Designing an antibody Fv against a lipoyl-binding domain: a residue-by-residue walk-through

The target is a bacterial lipoyl-binding domain-containing protein, and the binder is an antibody Fv, with a heavy chain (HC) and a light chain (LC). The site poses a mixed chemical problem. Much of it is acidic, with several glutamates and aspartates close together, yet it also holds a small apolar patch and two arginines. A binder therefore has to answer negative charge, cover greasy surface and accommodate positive charge, all within one footprint.

The structures and effects described here were computed with a prediction model, not measured, and may not reflect real binding.

Target sequence: MAEFTVVLPQYGMGMQDGEIVKWLKGPGDRVAEGENLVEVEAAKTTVEVPSPVSGTVLRIIAEEGETVDVRAPIMVIETE
Starting Fv, HC then LC: VH: EVQLLESGGGLVQPGGSLRLSCAASGFTFSKTAMSWVRQAPGKGLEWVSAIRSRSGSTYYADSVKGRFTISRDNSKNTLYLQMNSLRAEDTAVYYCAKGPFNFDYWGQGTLVTVSS VL: DIQMTQSPSSLSASVGDRVTITCRASQSYGNLLNWYQQKPGKAPKLLIYATNNLDSGVPSRFSGSGSGTDFTLTISSLQPEDFATYYCQQLDEGNTLTFGQGTKVEIK

Binder residues carry a chain label and are numbered sequentially along each chain; residues without a label belong to the target.

In the starting model, HC K31 and HC R52 formed salt bridges with E19 and E66, and HC K98 formed one with D69. HC S53 and HC S55 hydrogen-bonded to E66 and E63. HC F101 and LC L32 covered I61 and P73, with LC L32 also reaching T5. LC Y49 lay against V7 and R71, while LC G30 and LC N31 bonded to E3. Substitutions were tried in groups, so each outcome belongs to the group. "The parent" is always the best design so far.

1. If HC N102→A / LC L32→F / LC Y49→W was made in the starting design, binding to the target was predicted to be poorer. HC N102, in CDR-H3, had used its side chain to hydrogen-bond to the backbone of R71. LC L32, in CDR-L1, packed against T5, I61 and P73, and LC Y49, a framework residue, against V7 and R71. The variant's placement was too uncertain to read new contacts from. One likely factor is that alanine has no polar side chain to replace the asparagine's hydrogen bond. The parent was unchanged.

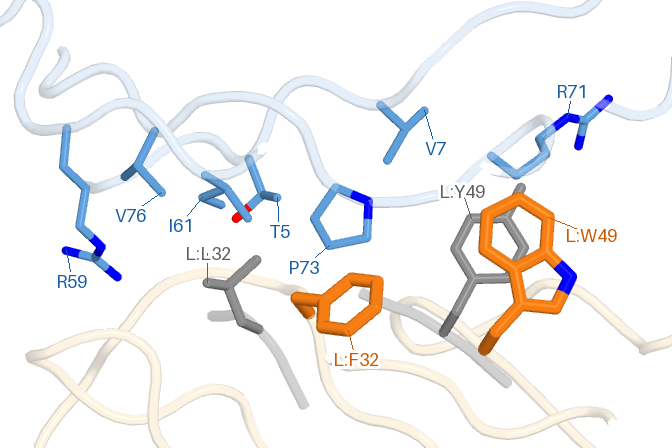
LC L32→F and LC Y49→W, with the old side chains in gray, the new ones in orange and target residues including T5, I61, R71 and P73 in blue. In every panel, a dashed line is a polar contact in that particular model; the text follows the consensus of the predictions, so the two can differ.

2. The predicted outcome of HC K31→F / HC F101→R / LC Y49→F was a large loss of binding to the target. In the parent, still the starting design, HC K31 in CDR-H1 packed against E19, formed a salt bridge with it, and paired backbone to backbone with T67. HC F101 in CDR-H3 rested on I61 and P73, and LC Y49 on V7 and R71. No reliable arrangement emerged for the variant. Charge probably mattered: phenylalanine cannot pair with E19, and arginine brought a charge to an apolar contact. None of the three was kept.

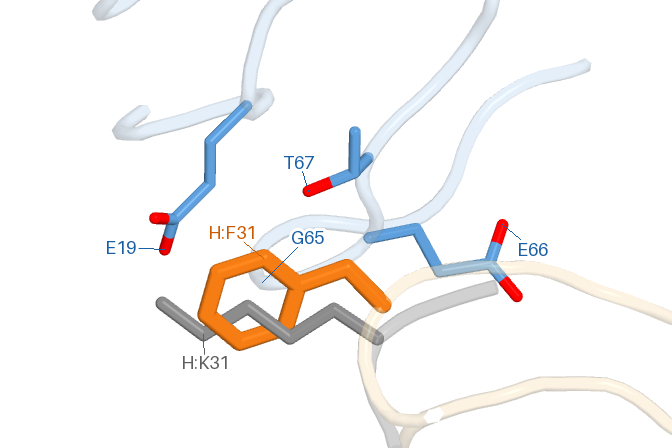
HC K31→F laid onto the earlier design's pose, near E19, G65, E66 and T67.

3. Binding to the target under HC R52→N / HC F101→Y / HC D104→E was predicted to be badly impaired. HC R52 in CDR-H2 had done three jobs for the parent: a salt bridge with E66, packing on E63, and a side-chain hydrogen bond to the backbone of I61. HC F101 covered I61 and P73, whereas HC D104 in CDR-H3 had no lasting contact with the target. The new contacts could not be assigned with confidence. A reasonable inference is that the shorter, neutral asparagine could not replace arginine's salt bridge. The starting design remained the parent.

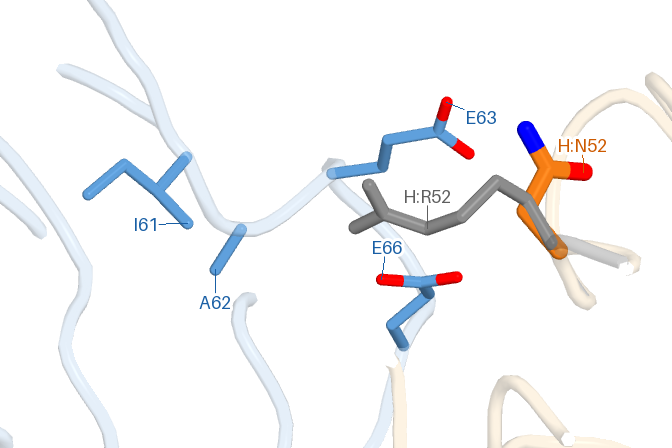
HC R52→N laid onto the earlier design's pose, near I61, A62, E63 and E66.

4. After HC T32→Y / HC R52→Y / LC L32→A, the affinity for the target was predicted to be lower. HC T32 in CDR-H1 only grazed T67 in the parent, but HC R52 held E66, E63 and the I61 backbone, and LC L32 covered T5, I61 and P73. The variant's interface was not resolved well enough to describe. The loss may reflect the missing arginine charge together with alanine's smaller apolar surface, though the trial cannot separate them. All three positions kept their starting residues.

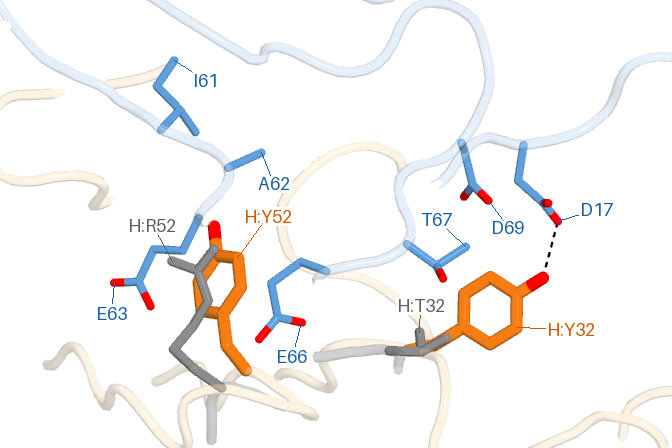
HC T32→Y and HC R52→Y, with target residues including D17, I61, E63, E66 and T67.

5. HC K31→I / HC S53→W / LC D55→S was evaluated for its effect on binding to the target, and the predicted call was strongly unfavorable. In the parent, HC K31 paired with E19. HC S53 in CDR-H2 packed on E66 and hydrogen-bonded to it through both backbone and side chain. LC D55 in CDR-L2 came only marginally near R71. The model gave no dependable view of the replacements. Isoleucine, being uncharged, could not preserve the salt bridge to E19, which plausibly contributed. The starting design was retained again.

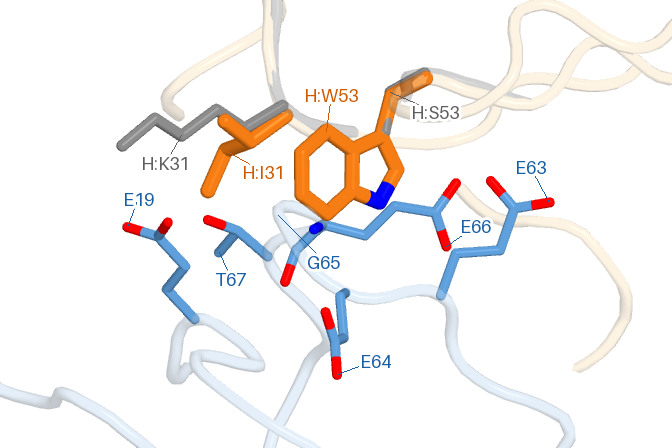
HC K31→I and HC S53→W laid onto the earlier design's pose, near E19, E63, E66 and T67.

6. If HC S53→G / HC F101→V / LC E93→Y was made, binding to the target was predicted to be much better. Some contacts shrank: HC G53 kept its backbone hydrogen bond to E66 but lost the serine side chain's bond and packing, and HC V101 packed on P73 but no longer on I61. Others appeared. LC E93 in CDR-L3 had no lasting contact, whereas LC Y93 packed on R59, and neighboring LC D92 made a backbone hydrogen bond to the same arginine. HC K31 also packed on E66, and HC R54 on G65. The new aromatic contact with R59 may have helped, but the gain belongs to the trio. All three substitutions were carried into the new parent.

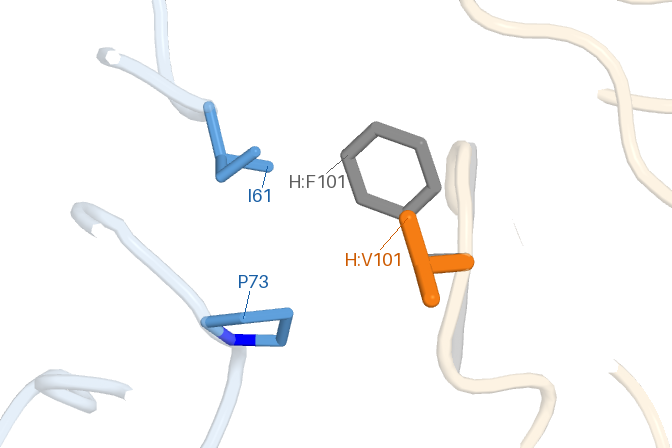
HC F101→V beside I61 and P73.

7. The predicted outcome of HC T32→H / HC R54→G / HC D104→G was a gain in binding to the target. HC T32 had only brushed T67. HC H32 hydrogen-bonded to D17, packed on D17, T67 and V68, and used its side chain to bond to the backbone of T67. In CDR-H2, HC R54's packing on G65 gave way to slight contacts between HC G54 and E63, E64, G65 and E66. Position 104 had no steady contact before or after, and HC K31 stopped packing on E66. The larger, polar histidine offers the clearest explanation, though not an isolated one. This variant became the parent.

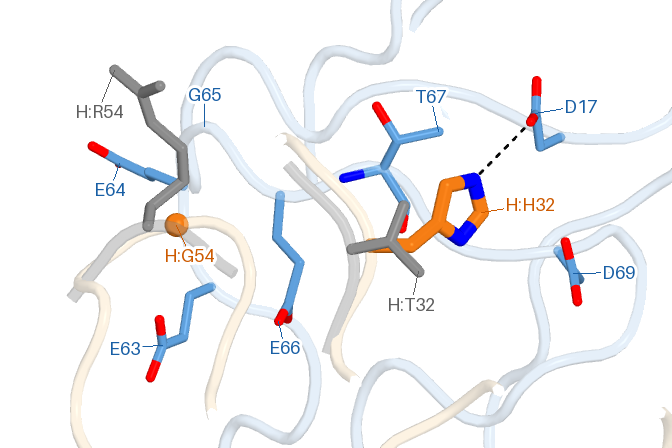
HC T32→H and HC R54→G, with target residues including D17, E63, G65, E66 and T67.

8. Binding to the target under LC T51→A / LC G94→N / LC L97→V was predicted to be improved. LC T51 lies in CDR-L2 and the other two in CDR-L3; none had a steady target contact before or after substitution. Elsewhere, LC L91 gained a backbone hydrogen bond to R59, while LC N31 lost one to T5. That exchange does not clearly explain the gain, and the reason stays open. The three substitutions were nonetheless carried forward.

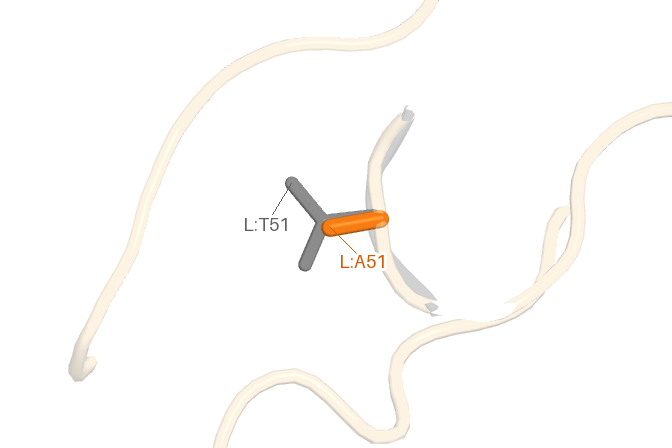
LC T51→A, where no target residue lies close enough to be drawn.

9. After LC G30→Y / LC L32→S / LC Y49→W, the affinity for the target was predicted to be lower. LC Y30 kept the backbone hydrogen bond to E3 and added packing on it. LC L32, however, had covered T5, I61, P73 and V76 in the parent, and LC S32 did little more than graze T5. LC W49 packed on V7 where tyrosine had packed on R71. Around R59, LC N95 gained a hydrogen bond, but LC L91 lost its backbone bond and LC Y93 its packing; LC L91 packed on I61 instead. The small, polar serine probably left the apolar patch poorly covered. The parent stood.

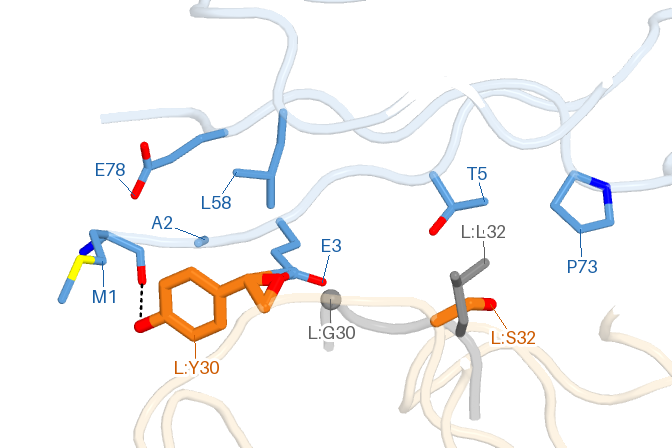
LC G30→Y and LC L32→S, with target residues including E3, T5, L58 and P73.

10. HC A33→S / HC S55→H / LC S28→A was evaluated for its effect on binding to the target, and the predicted call was strongly unfavorable. HC S33 in CDR-H1 gained a hydrogen bond to E66, where alanine had made only slight contact. In CDR-H2, HC S55 had bonded to E63 through both backbone and side chain; HC H55 lost both bonds and merely skimmed E64. LC S28 in CDR-L1 gave up a marginal contact with E3. HC R52, HC S57 and HC Y59 picked up polar contacts with E63, but the backbone bonds from HC G53 to E66 and LC L91 to R59 disappeared. Histidine's greater size may have disrupted the compact serine contact. Nothing was carried forward.

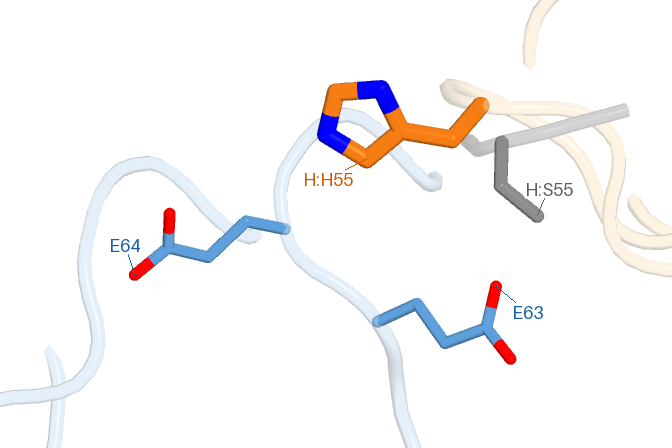
HC S55→H beside E63 and E64.

11. If HC K98→F / LC G30→R / LC Y93→R was made, binding to the target was predicted to be much poorer. In the parent, HC K98 in CDR-H3 formed a salt bridge with D69, LC G30 made a backbone hydrogen bond to E3, and LC Y93 packed on R59. The variant's contacts could not be trusted enough to list. Charge again suggests a reason: phenylalanine cannot pair with D69, and arginine at LC 93 would bring like charge toward R59. The parent kept all three original residues.

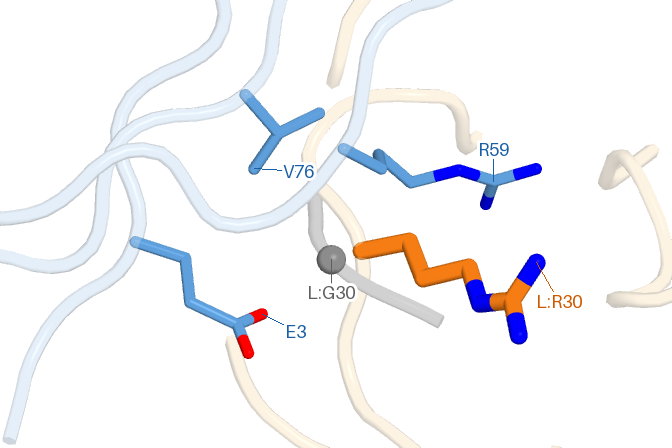
LC G30→R laid onto the earlier design's pose, near E3, R59 and V76.

12. The predicted outcome of HC G53→A / LC Y29→W / LC A50→T was no real change in binding to the target. HC A53 kept the backbone hydrogen bond to E66 and added packing on it. LC W29 in CDR-L1 touched E3 only lightly, much as tyrosine had, and LC T50 in CDR-L2 packed on T5 just as alanine did. Elsewhere, LC Y49 and LC Y93 gained hydrogen bonds to R71 and E3, and LC L91 packed on I61. Against that, LC G30 and LC N31 lost their bonds to E3, and HC H32 its packing on V68. These gains and losses may have roughly balanced. The parent was left as it was.

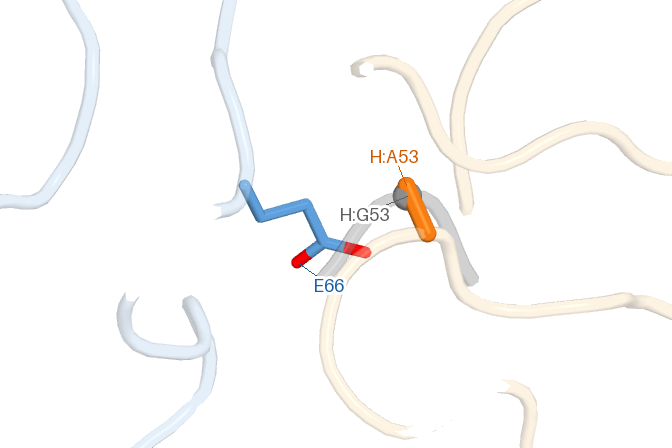
HC G53→A beside E66.

13. Binding to the target under HC G53→P / HC G54→R / HC N102→Y was predicted to be severely impaired. HC P53 packed on E66 but lost glycine's backbone hydrogen bond. HC R54 made only slight contacts with E63, E64 and G65, despite its charge. HC N102 had by now only light contact with R71, A72 and P73, and HC Y102 packed on A72 and P73. Meanwhile HC H32 lost its hydrogen bond to D17 and its packing there. The added tyrosine contact evidently did not compensate for these polar losses. The glycines and asparagine stayed in the parent.

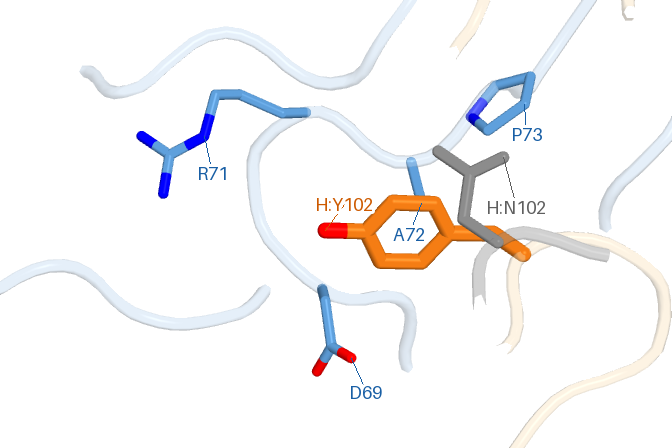
HC N102→Y beside D69, R71, A72 and P73.

14. After HC K31→R / HC G54→V, the affinity for the target was predicted to be lower. HC R31 preserved the salt bridge with E19, the backbone pairing with T67 and the packing on T67, but no longer packed on E19. HC V54 packed on G65 and E66, which glycine had only lightly touched. LC Y93 gained a hydrogen bond to E3, while LC N31 lost its bond to the E3 backbone and HC H32 again lost both contacts with D17. The bulkier residue at HC 54 may have disturbed the neighboring histidine, though the arginine cannot be ruled out. The substitutions were set aside.

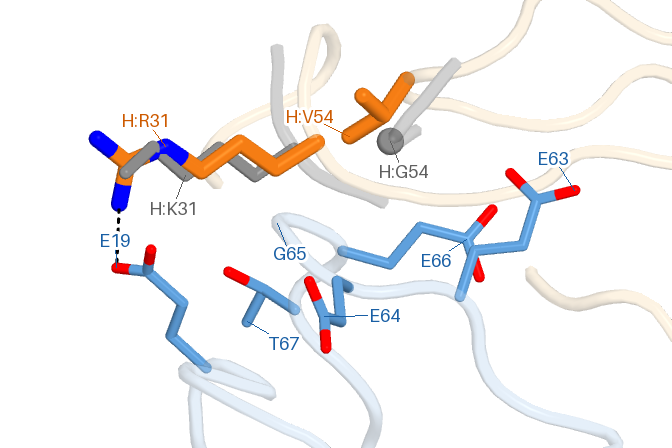
HC K31→R and HC G54→V, with target residues including E19, E63, G65, E66 and T67.

15. HC H32→T / HC G53→S / HC G54→R was evaluated for its effect on binding to the target, and the predicted call was strongly unfavorable. This variant restored the starting residue at all three positions. HC S53 kept the backbone hydrogen bond to E66 and added a side-chain one, and HC R54 packed on E64 and bonded to its backbone. But HC T32 only grazed T67, giving up histidine's contacts with D17, T67 and V68. Losing that larger polar side chain is the likeliest explanation, since the other two positions gained contacts. The parent kept HC H32, HC G53 and HC G54.

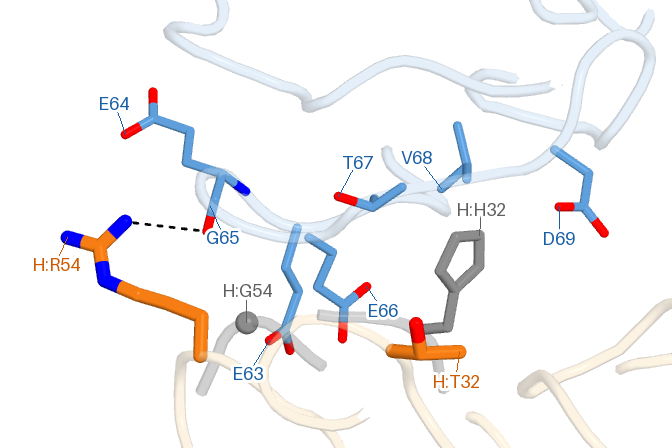
HC H32→T and HC G54→R, with target residues including E64, E66, T67 and V68.

16. If HC H32→N / HC Y59→L / LC L91→K was made, binding to the target was predicted to be much poorer. The parent's HC H32 engaged D17, T67 and V68; HC Y59 in CDR-H2 was only marginally near E63; and LC L91 made a backbone hydrogen bond to R59. The replacements had no trustworthy placement. Lysine's positive charge near R59 was probably unhelpful, but the smaller asparagine may have mattered as well. The parent carried on intact.

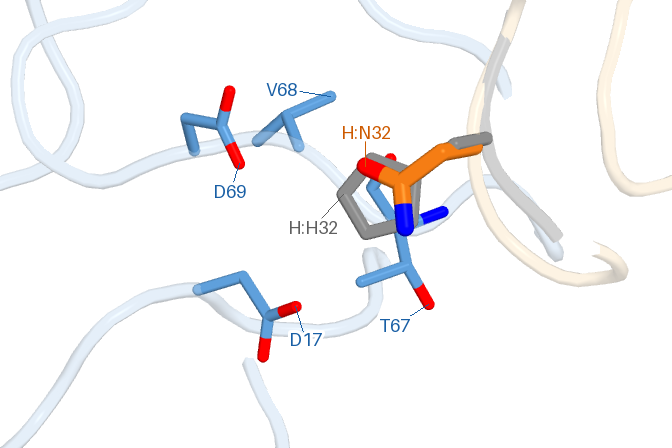
HC H32→N laid onto the earlier design's pose, near D17, T67, V68 and D69.

17. The predicted outcome of LC L91→F / LC T96→I was a gain in binding to the target. Both residues lie in CDR-L3. LC L91 had reached R59 through a backbone hydrogen bond; LC F91 gave that up and packed on the arginine instead. Position 96 had no steady contact before or after. The aromatic ring's broader contact with R59 is a plausible source of the gain, although the isoleucine's share is unknown. Both substitutions were adopted.

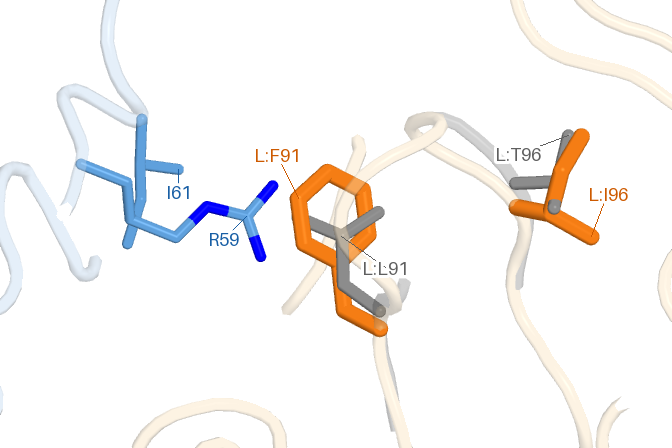
LC L91→F and LC T96→I, with R59 and I61.

This last variant was the best overall, with a large predicted gain over the starting design.

Final Fv, HC then LC: VH: EVQLLESGGGLVQPGGSLRLSCAASGFTFSKHAMSWVRQAPGKGLEWVSAIRGGSGSTYYADSVKGRFTISRDNSKNTLYLQMNSLRAEDTAVYYCAKGPVNFGYWGQGTLVTVSS VL: DIQMTQSPSSLSASVGDRVTITCRASQSYGNLLNWYQQKPGKAPKLLIYAANNLDSGVPSRFSGSGSGTDFTLTISSLQPEDFATYYCQQFDYNNIVTFGQGTKVEIK

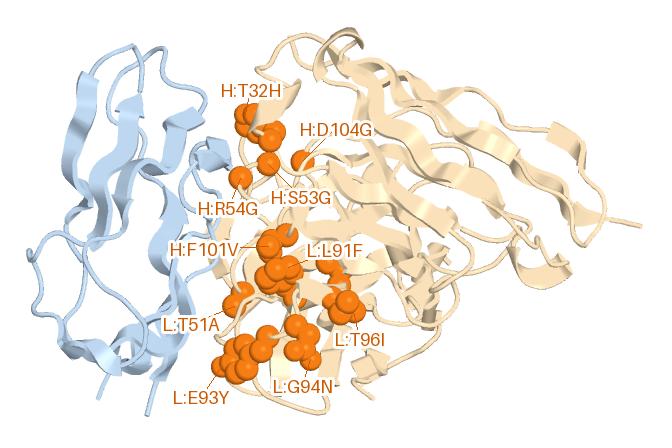
The whole final complex, with the target in pale blue, the binder in pale orange and the side chains that differ from the start as orange spheres.

What does this target want from a binder? No substitution was tested alone, so these lessons are what the predictions favor, not settled rules.

On the acidic side, they favor positive charge at HC 31, 52 and 98, facing E19, E66 and D69. Every variant that removed one of these charges was predicted to lose binding. Arginine at HC 31 kept the salt bridge, yet its variant also fell short, so lysine is the safer choice. Histidine suits HC 32, where it reaches D17 and T67; threonine and asparagine came with large predicted losses. Serine suits HC 55, bonded to E63.

Beside these, HC 53 favors a small residue that keeps its backbone bond to E66: glycine and alanine looked comparable, while tryptophan and proline appeared only in losing groups. Glycine is favored at HC 54, since arginine and valine brought no predicted benefit there.

For the apolar patch, leucine at LC 32 is the best-supported choice; phenylalanine, alanine and serine all sat in poorer variants. Valine at HC 101 was part of a large gain, whereas arginine and tyrosine there were not. Keep tyrosine at LC 49, near R71.

Around R59, aromatic side chains at LC 91 and LC 93 are favored, and positive charge is best avoided. Above all, count contacts with caution: several variants gained some and were still predicted to bind less well.